Supplementary Note: Sequential mutation of a minibinder against a phage tail assembly chaperone

The target is a phage tail assembly chaperone from Marinobacterium, a protein of the kind that helps phage tails to assemble. The surface addressed here poses a mixed chemical problem. Much of it is greasy, built from phenylalanine, tryptophan, leucine, valine, isoleucine and methionine, and this favors nonpolar side chains that fill space and exclude water. Yet arginines and glutamates lie among these residues, and a binder that buries them without a partner is expected to pay for it. The design must therefore supply grease and charge, each in the right place.

All structures and binding effects described here are computed; none has been measured.

Target sequence: MADLTRDQVLTADDRKTKTVKVDEWGKGATLTVITWNAKQRDQFDTYVYETKDDDKNLRSLFVAISVIDPETRKQKFTLQDIEALNDKAEAPLTRLWEAAMELNPVLTSQFEEIAKNS

Starting binder, a 93-residue minibinder: MSLAVKFKEEEDAKEFEEIAELLIEILKEAHSEEGKELRRKLKEKFEKGEATLEDLLEALDFLIEVFGPHSPFAYLKLEYYKSKVKKLIKKQQ

Predicted starting complex, target first:
């Protein structure tokens, strides 16, 4: 069994991006979504815990967390932007959300865990 | 041998099959009698090449009802596949 070094773990290229066309927001405009790091997952979990509402903001939350500047990989939106994103046209938001879901799949083990606790 | 639903694109048929297989797998975790029966029916139809896009929607609606209230992640993922199935239905029309 090969055991990785600290440096091998920290330098491994483990994130993927996808470019999404958002022409509704500018001719030829694109945005970039990325596979989440631990910080982005924590943002999702924290928001869900703090709102206590399984509500209608989840798609915009997912988009706000997932969209990054492709050059710096810093998040383009903050969680304060969720309500404004909810006011945007549905079609480009849906395309962004779907692309982000493709990059950040949910494991079937999560359904097993939910079933055990229900 | 062939799917009950016909697709113009080979990639759409592959997407249909991948979604069906995923839903059959997720349904293993729906332990109610309704869930067990739904899985048995879908799996049988899929293996015979008789599963339809409407069969996938039925499974998705059930899974959203069962798992969605307990996990925002599960809700979003199931809604994502529901959106994909609806797009496939629209392509057939």
């Amino acid at each position: 069994m090969a055991d990785l070094t600290r440096d091998q773990v920290l330098t491994a290229d483990d994130r993927k991006t996808k470019t999404v066309k958002v022409d509704e927001w500018g001719k030829g405009a694109t945005l970039t979504v990325i596979t989440w790091n631990a910080k982005q997952r924590d943002q999702f979990d924290t928001y869900v815990y703090e709102t206590k509402d399984d509500d209608k903001n989840l798609r915009s939350l997912f988009v706000a967390i997932s969209v990054i500047d492709p050059e710096t990989r810093k998040q383009k939106f903050t969680l304060q932007d969720i309500e404004a994103l909810n006011d945007k046209a549905e079609a480009p938001l849906t395309r962004l959300w779907e692309a982000a879901m493709e990059l950040n799949p949910v494991l079937t083990s999560q359904f097993e865990e939910i079933a055990k606790n229900s | 041998m062939s799917l009950a639903v016909k697709f113009k694109e080979e990639e759409d048929a592959k997407e249909f099959e991948e979604i069906a297989e995923l839903l059959i797998e997720i349904l293993k975790e729906a332990h109610s009698e309704e869930g067990k029966e739904l899985r048995r029916k879908l799996k049988e139809k899929f293996e015979k090449g008789e599963a339809t896009l409407e069969d996938l929607l039925e499974a998705l609606d059930f899974l959203i009802e069962v798992f969605g209230p307990h996990s925002p992640f599960a809700y979003l993922k199931l809604e994502y596949y529901k959106s994909k199935v609806k797009k496939l239905i629209k392509k057939q029309q």

In the starting model, helix 4 of the binder carries most of the interface, while helices 1 and 3 supply the rest. Each round below mutates the reference, meaning the best design so far, and a variant replaces the reference only if it is predicted to be better.

Round 1. Three mutations in helix 4 are combined: L76M, K77R and Y80F. The triple mutant is a poorer predicted binder, and the starting design stays the reference. There, L76 lies against the target's F44, L58, R59, F62, W97 and M101, K77 touches V106, and Y80 contacts W97, E98, M101 and E102 while hydrogen bonding to E102. The variant has no reliable modelled pose, so its new contacts are unknown. Phenylalanine cannot make the tyrosine's hydroxyl hydrogen bond, which may contribute, but the three effects cannot be separated.

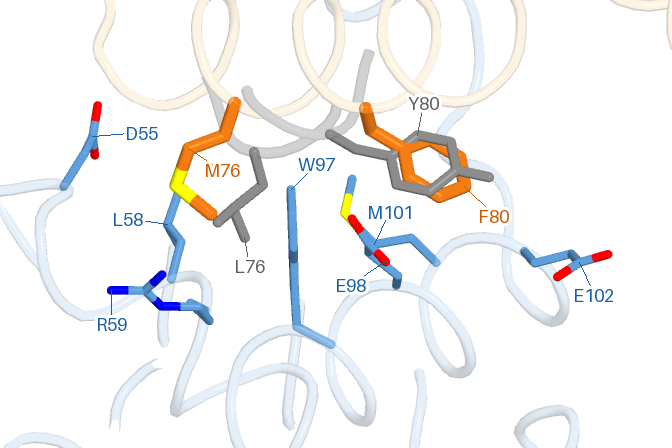
Close-up of L76M and Y80F, with the old side chains gray, the new ones orange and target residues, including L58, W97, M101 and E102, blue. Dashes in these pictures mark polar contacts in a single prediction; the description keeps to bonds found in a majority of the models.

Round 2. E25H in helix 1 joins L76V and E79V in helix 4. Binding is predicted to be impaired, and the reference is unchanged. E25 has no lasting target contact to lose. L76 fills the greasy site just described, and E79 forms a salt bridge with the target's R59 while touching W97. Valine is smaller than leucine and, unlike glutamate, has no charge to offer R59; either change could plausibly hurt. No trustworthy pose is available to show which matters.

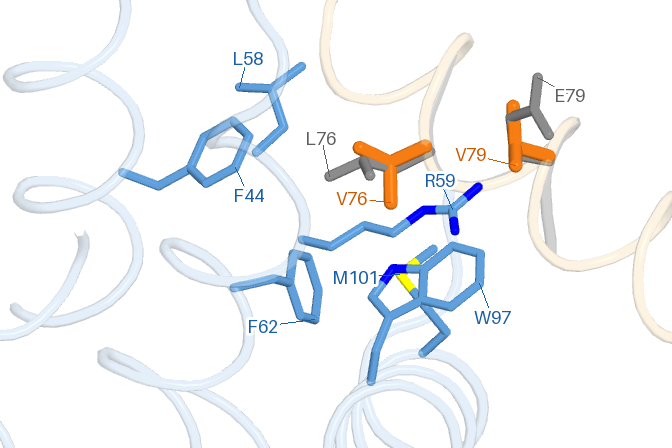
Close-up of L76V and E79V, laid onto the earlier design's pose, with target residues F44, L58, R59, F62, W97 and M101.

Round 3. L76T and Y80E are made together in helix 4. The double mutant is inferior by the score, so the reference stands. Threonine puts a polar group where L76 meets mostly nonpolar target residues, and glutamate brings a negative charge to a position whose tyrosine neighbors the target's E98 and E102. Both changes look unfavorable on those grounds, though the model yields no dependable pose and the pair cannot be divided.

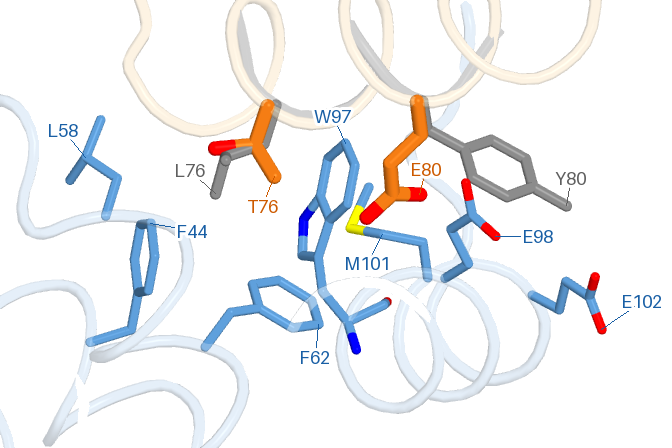
Close-up of L76T and Y80E, laid onto the earlier design's pose, with target residues F44, L58, F62, W97, E98, M101 and E102.

Round 4. The single mutation P69Y falls in helix 3. It leaves predicted binding essentially unchanged and is not carried forward. P69 makes no lasting contact with the target, which fits the neutral result. Where the new tyrosine settles cannot be read with confidence.

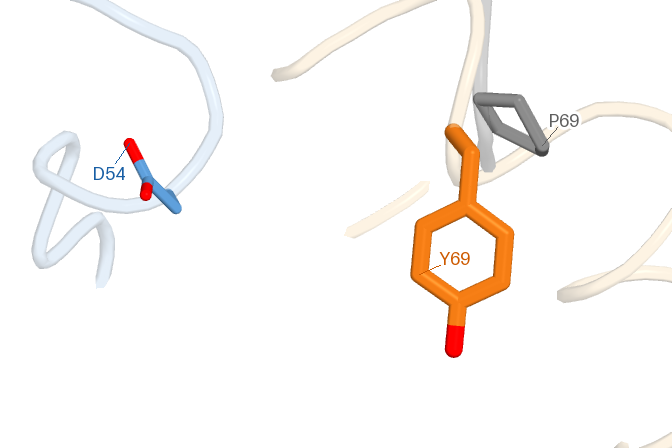
Close-up of P69Y, with target residue D54.

Round 5. E25Q removes a negative charge from helix 1. The variant scores level with the reference, which is kept. Neither the glutamate nor the glutamine holds a steady contact with the target, so the charge at this position appears to matter little in this setting.

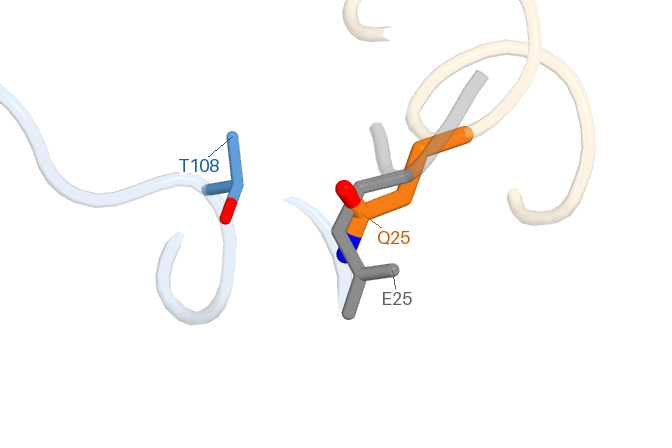
Close-up of E25Q, with target residue T108.

Round 6. K77Q replaces a charged side chain in helix 4 with a neutral polar one. It is a better predicted binder and becomes the reference. K77 touches only the target's V106; Q77 contacts M101, P105 and V106, and its side chain hydrogen bonds to the backbone of V106. A likely reason is that glutamine suits this largely nonpolar patch better than a full positive charge, while still finding a polar partner.

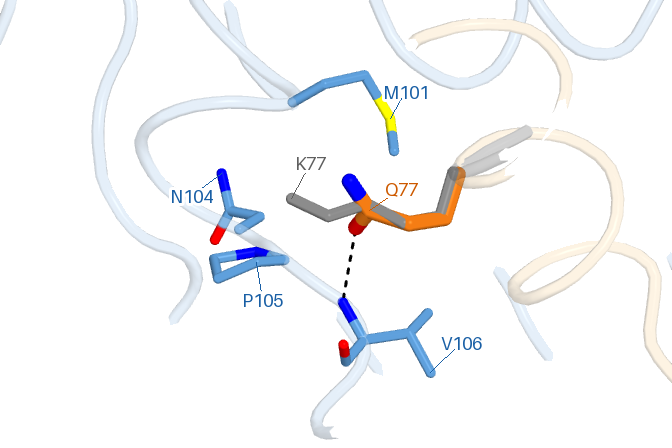
Close-up of K77Q, with target residues M101, N104, P105 and V106.

Round 7. Y75L and K87I both fall in helix 4. Together they are predicted to impair binding severely, and the reference carrying Q77 remains. Y75 rests on the target's L58, and K87 forms a salt bridge with E98. Isoleucine cannot keep that salt bridge, a plausible part of the loss, but the share due to Y75L is unknown and the variant's pose is too uncertain to interpret.

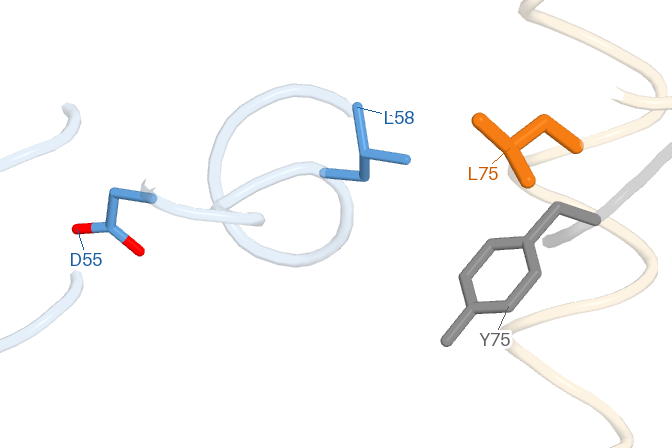
Close-up of Y75L, with target residues D55 and L58.

Round 8. F67E places a negative charge in helix 3. The variant is far inferior by the score and is dropped. F67 lies against the target's F111, I114 and A115, all nonpolar. A charged glutamate would probably be costly to bury there, although no reliable pose shows where it goes.

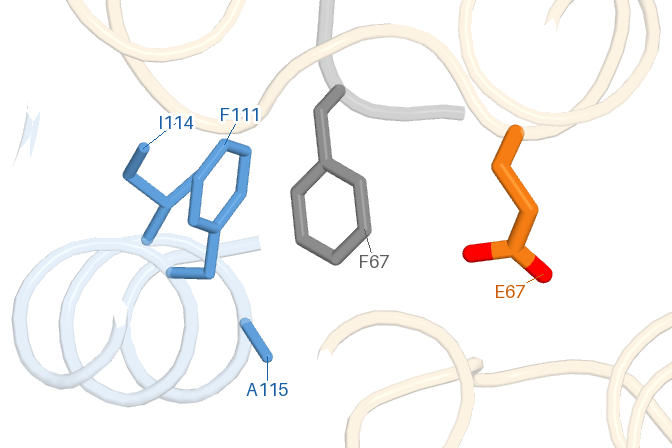
Close-up of F67E, laid onto the earlier design's pose, with target residues F111, I114 and A115.

Round 9. F73M and S83R, both in helix 4, are introduced together. The pair is superior by the score and becomes the new reference. M73 keeps the contacts of F73 with the target's W36, R41, F44 and F62 but gives up V106. At position 83, a hydrogen bond to E98 gives way to a salt bridge with the same residue, plus contacts with T94 and W97. The added positive charge opposite a glutamate may help, but the gain belongs to the pair.

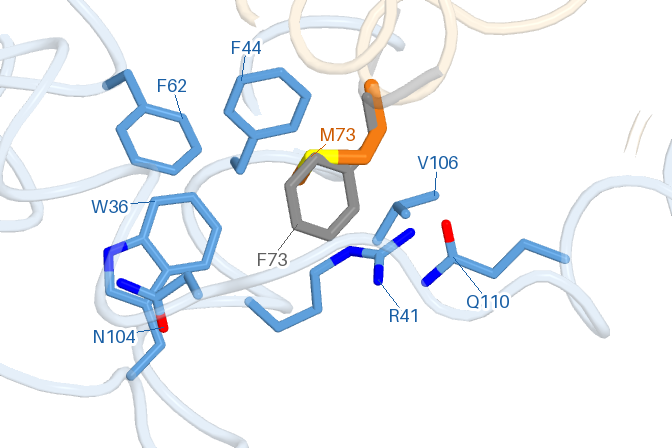
Close-up of F73M, with target residues W36, R41, F44, F62, N104, V106 and Q110.

Round 10. M73L is paired with Y81R, again in helix 4. The result is a poorer predicted binder, and the reference keeps M73 and Y81. L73 touches R41, F44 and V106 but no longer W36 or F62, while R81 loses the contact that Y81 makes with V106. Arginine's charge offers nothing to a nonpolar valine, which may contribute; whether the leucine hurts at all cannot be told from this pair.

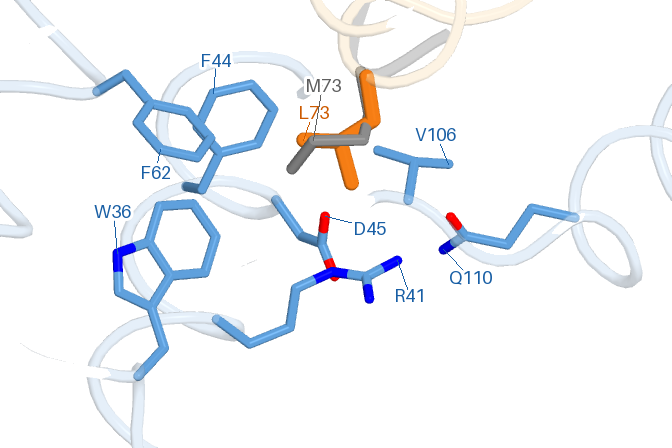
Close-up of M73L, with target residues W36, R41, F44, D45, F62, V106 and Q110.

Round 11. P72N sits at the start of helix 4. Predicted binding is much worse, and the mutation is rejected. P72 contacts the target's F44, V48 and L58; N72 retains V48 and L58 but loses F44. A polar side chain is a poor match for this nonpolar trio, which probably accounts for some of the drop. Neighboring contacts also rearrange, with M73 leaving R41 and meeting V106.

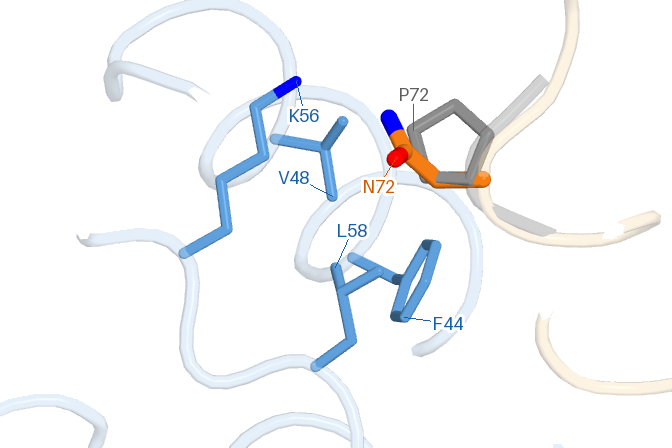
Close-up of P72N, with target residues F44, V48, K56 and L58.

Round 12. E29Y exchanges a charged residue for an aromatic one in helix 1. The mutant is a better predicted binder and becomes the reference. E29 already touches the target's F111 and E112, but its negative charge lies close to that of E112. Y29 keeps both contacts without the like charge, the likeliest source of the gain. Nearby, I26 also picks up a contact with T108.

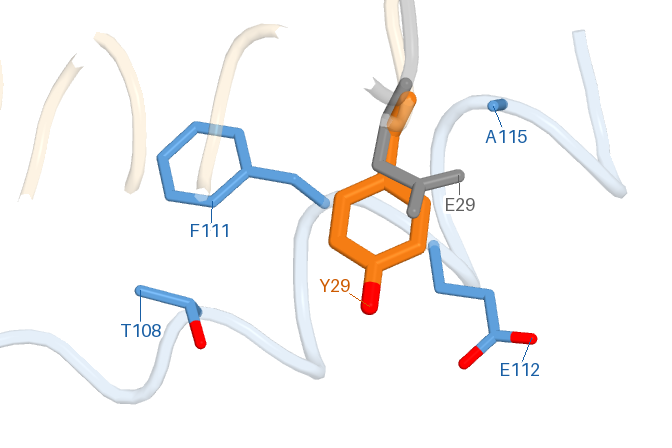
Close-up of E29Y, with target residues T108, F111, E112 and A115.

Round 13. H31N in a loop is combined with M73L and R83T in helix 4. The triple mutant is predicted to improve binding and is carried forward as the reference. H31 grazes A115, and N31 has no steady contact. L73 preserves all four contacts of M73, with W36, R41, F44 and F62. R83 has a salt bridge with E98 but also sits near the like charge of R59; T83 makes only slight contact with R59, W97 and E98. Relief of that repulsion may offset the lost salt bridge, though no single mutation can claim the improvement.

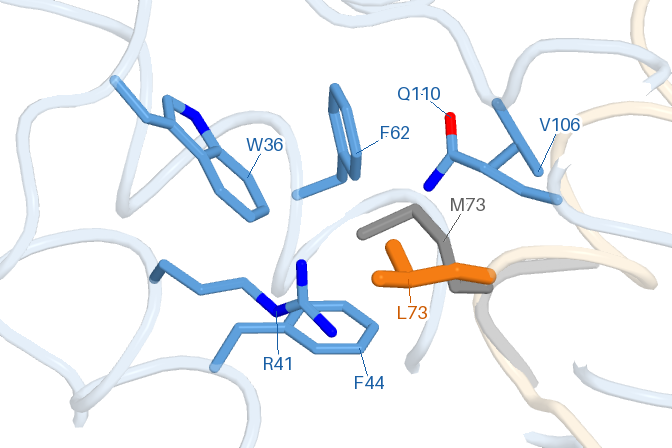
Close-up of M73L, with target residues W36, R41, F44, F62, V106 and Q110.

Round 14. Y75V is tested alone in helix 4. It is a far poorer predicted binder, so Y75 stays. The tyrosine touches the target's L58, whereas the smaller valine reaches no target residue steadily. Contacts made by I26, F67 and P72 also thin out. The loss of tyrosine's bulk is a reasonable explanation, but one contact alone hardly accounts for so large a fall.

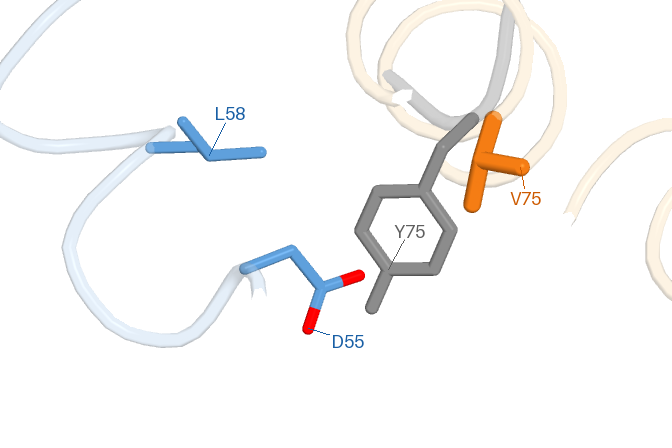
Close-up of Y75V, with target residues D55 and L58.

Round 15. E79M, also in helix 4, swaps a charged side chain for a nonpolar one. Binding is predicted to suffer badly, and the reference is retained. E79 pairs with the target's R59 in a salt bridge and lies against W97; M79 only grazes W97. Methionine carries no charge to answer the arginine, which probably explains much of the loss.

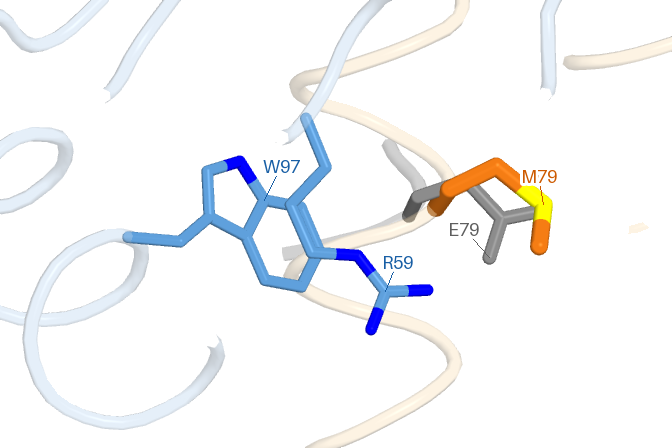
Close-up of E79M, with target residues R59 and W97.

Round 16. I26F in helix 1 is combined with Q77M and Y80W in helix 4. The variant is much inferior by the score, and the reference holds. The whole modelled pose shifts. F26 adds L107 to its contacts with T108 and F111, but M77 abandons its former partners for L58, F62 and L107, and W80 keeps W97 while losing E98, M101 and the hydrogen bond to E102. Lost polar partnering may matter, yet with three mutations and a moved binder no single cause can be assigned.

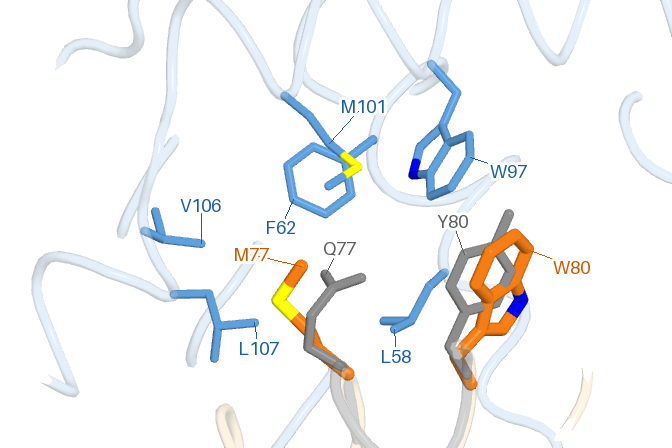
Close-up of Y80W and Q77M, with the old binder laid onto the new pose and target residues L58, F62, W97, M101, V106 and L107.

Round 17. L73I changes only the branching of a side chain in helix 4. The mutant is nevertheless a far poorer predicted binder and is discarded. L73 contacts the target's W36, R41, F44 and F62; I73 retains F44 alone. Since the two residues match in size and polarity, side-chain shape is the probable difference.

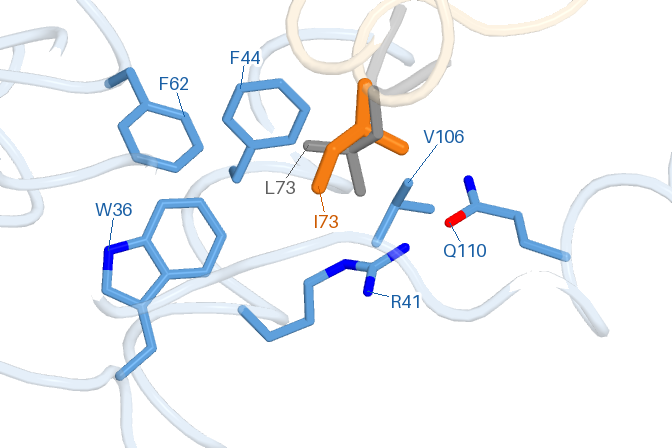
Close-up of L73I, with target residues W36, R41, F44, F62, V106 and Q110.

Round 18. F67L in helix 3 accompanies Q77F and Y80F in helix 4. Together they are predicted to impair binding strongly, leaving the reference as it was. L67 keeps F111 but loses I114 and A115. F77 loses P105 and the hydrogen bond to the V106 backbone. F80 holds every packing contact of Y80 yet lacks its hydrogen bond to E102. Two polar interactions thus vanish at once, a likely but not separable part of the penalty.

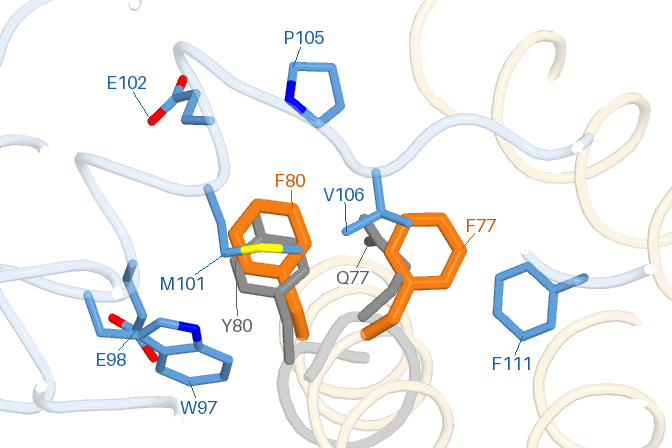
Close-up of Y80F and Q77F, with target residues W97, E98, M101, E102, P105, V106 and F111.

Round 19. L76S puts a small polar side chain in the middle of helix 4's contacts. Predicted binding falls steeply, and the mutation is not kept. Of the six target residues that L76 touches, F44, L58, R59, F62, W97 and M101, S76 reaches only F62. Serine is too small and too polar to replace leucine among these mainly nonpolar neighbors, the probable reason for the loss.

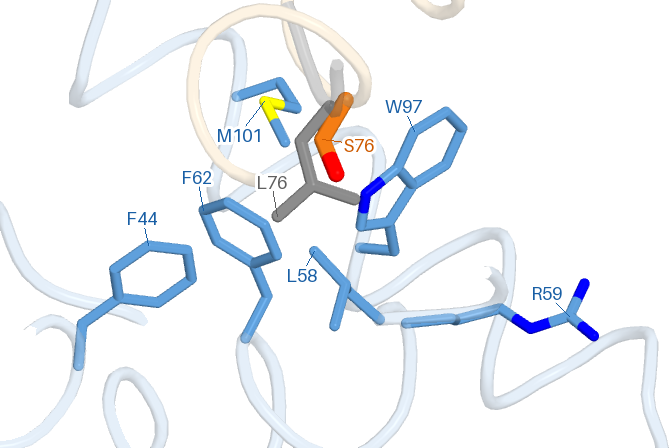
Close-up of L76S, with target residues F44, L58, R59, F62, W97 and M101.

The best design overall is therefore the one from round 13. It differs from the start by E29Y, H31N, F73L, K77Q and S83T, and is a far better predicted binder than the starting design.

Final binder: MSLAVKFKEEEDAKEFEEIAELLIEILKYANSEEGKELRRKLKEKFEKGEATLEDLLEALDFLIEVFGPHSPLAYLQLEYYKTKVKKLIKKQQ

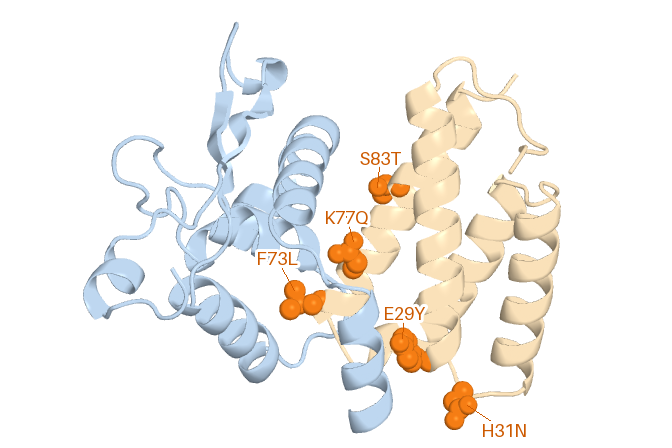
The whole final complex, with the target pale blue, the binder pale orange and the side chains that differ from the start shown as orange spheres.

What this target wants from a binder, as far as these predictions go, is a nonpolar core with polar groups at a few chosen points. The predictions favor leucine at position 76, facing F44, L58, F62, W97 and M101: serine alone is very costly, and methionine, valine and threonine appear only in losing combinations. Leucine also serves well at 73, against W36, R41, F44 and F62. Phenylalanine and methionine are workable there, but isoleucine is not favored. Proline at 72, tyrosine at 75 and phenylalanine at 67 each lose heavily when replaced singly by asparagine, valine and glutamate respectively.

Charge and hydrogen bonding need matching partners. Glutamate at 79 answers R59, and removing it alone is severely penalized. Tyrosine at 80 combines contact with W97 and M101 with a hydrogen bond to E102; every replacement tried there loses, though always alongside other mutations. Glutamine at 77 is favored over lysine beside V106, while tyrosine at 29 is favored over glutamate, which sits near E112. Lysine at 87 pairs with E98, but its value has not been isolated, and neither have the separate effects of positions 31 and 83. Positions 25 and 69 tolerate the single changes tried.

The predictions therefore favor avoiding three things: polar or charged side chains against the greasy patches around F44 and F111, a negative charge near E112, and the loss of the negative charge that faces R59.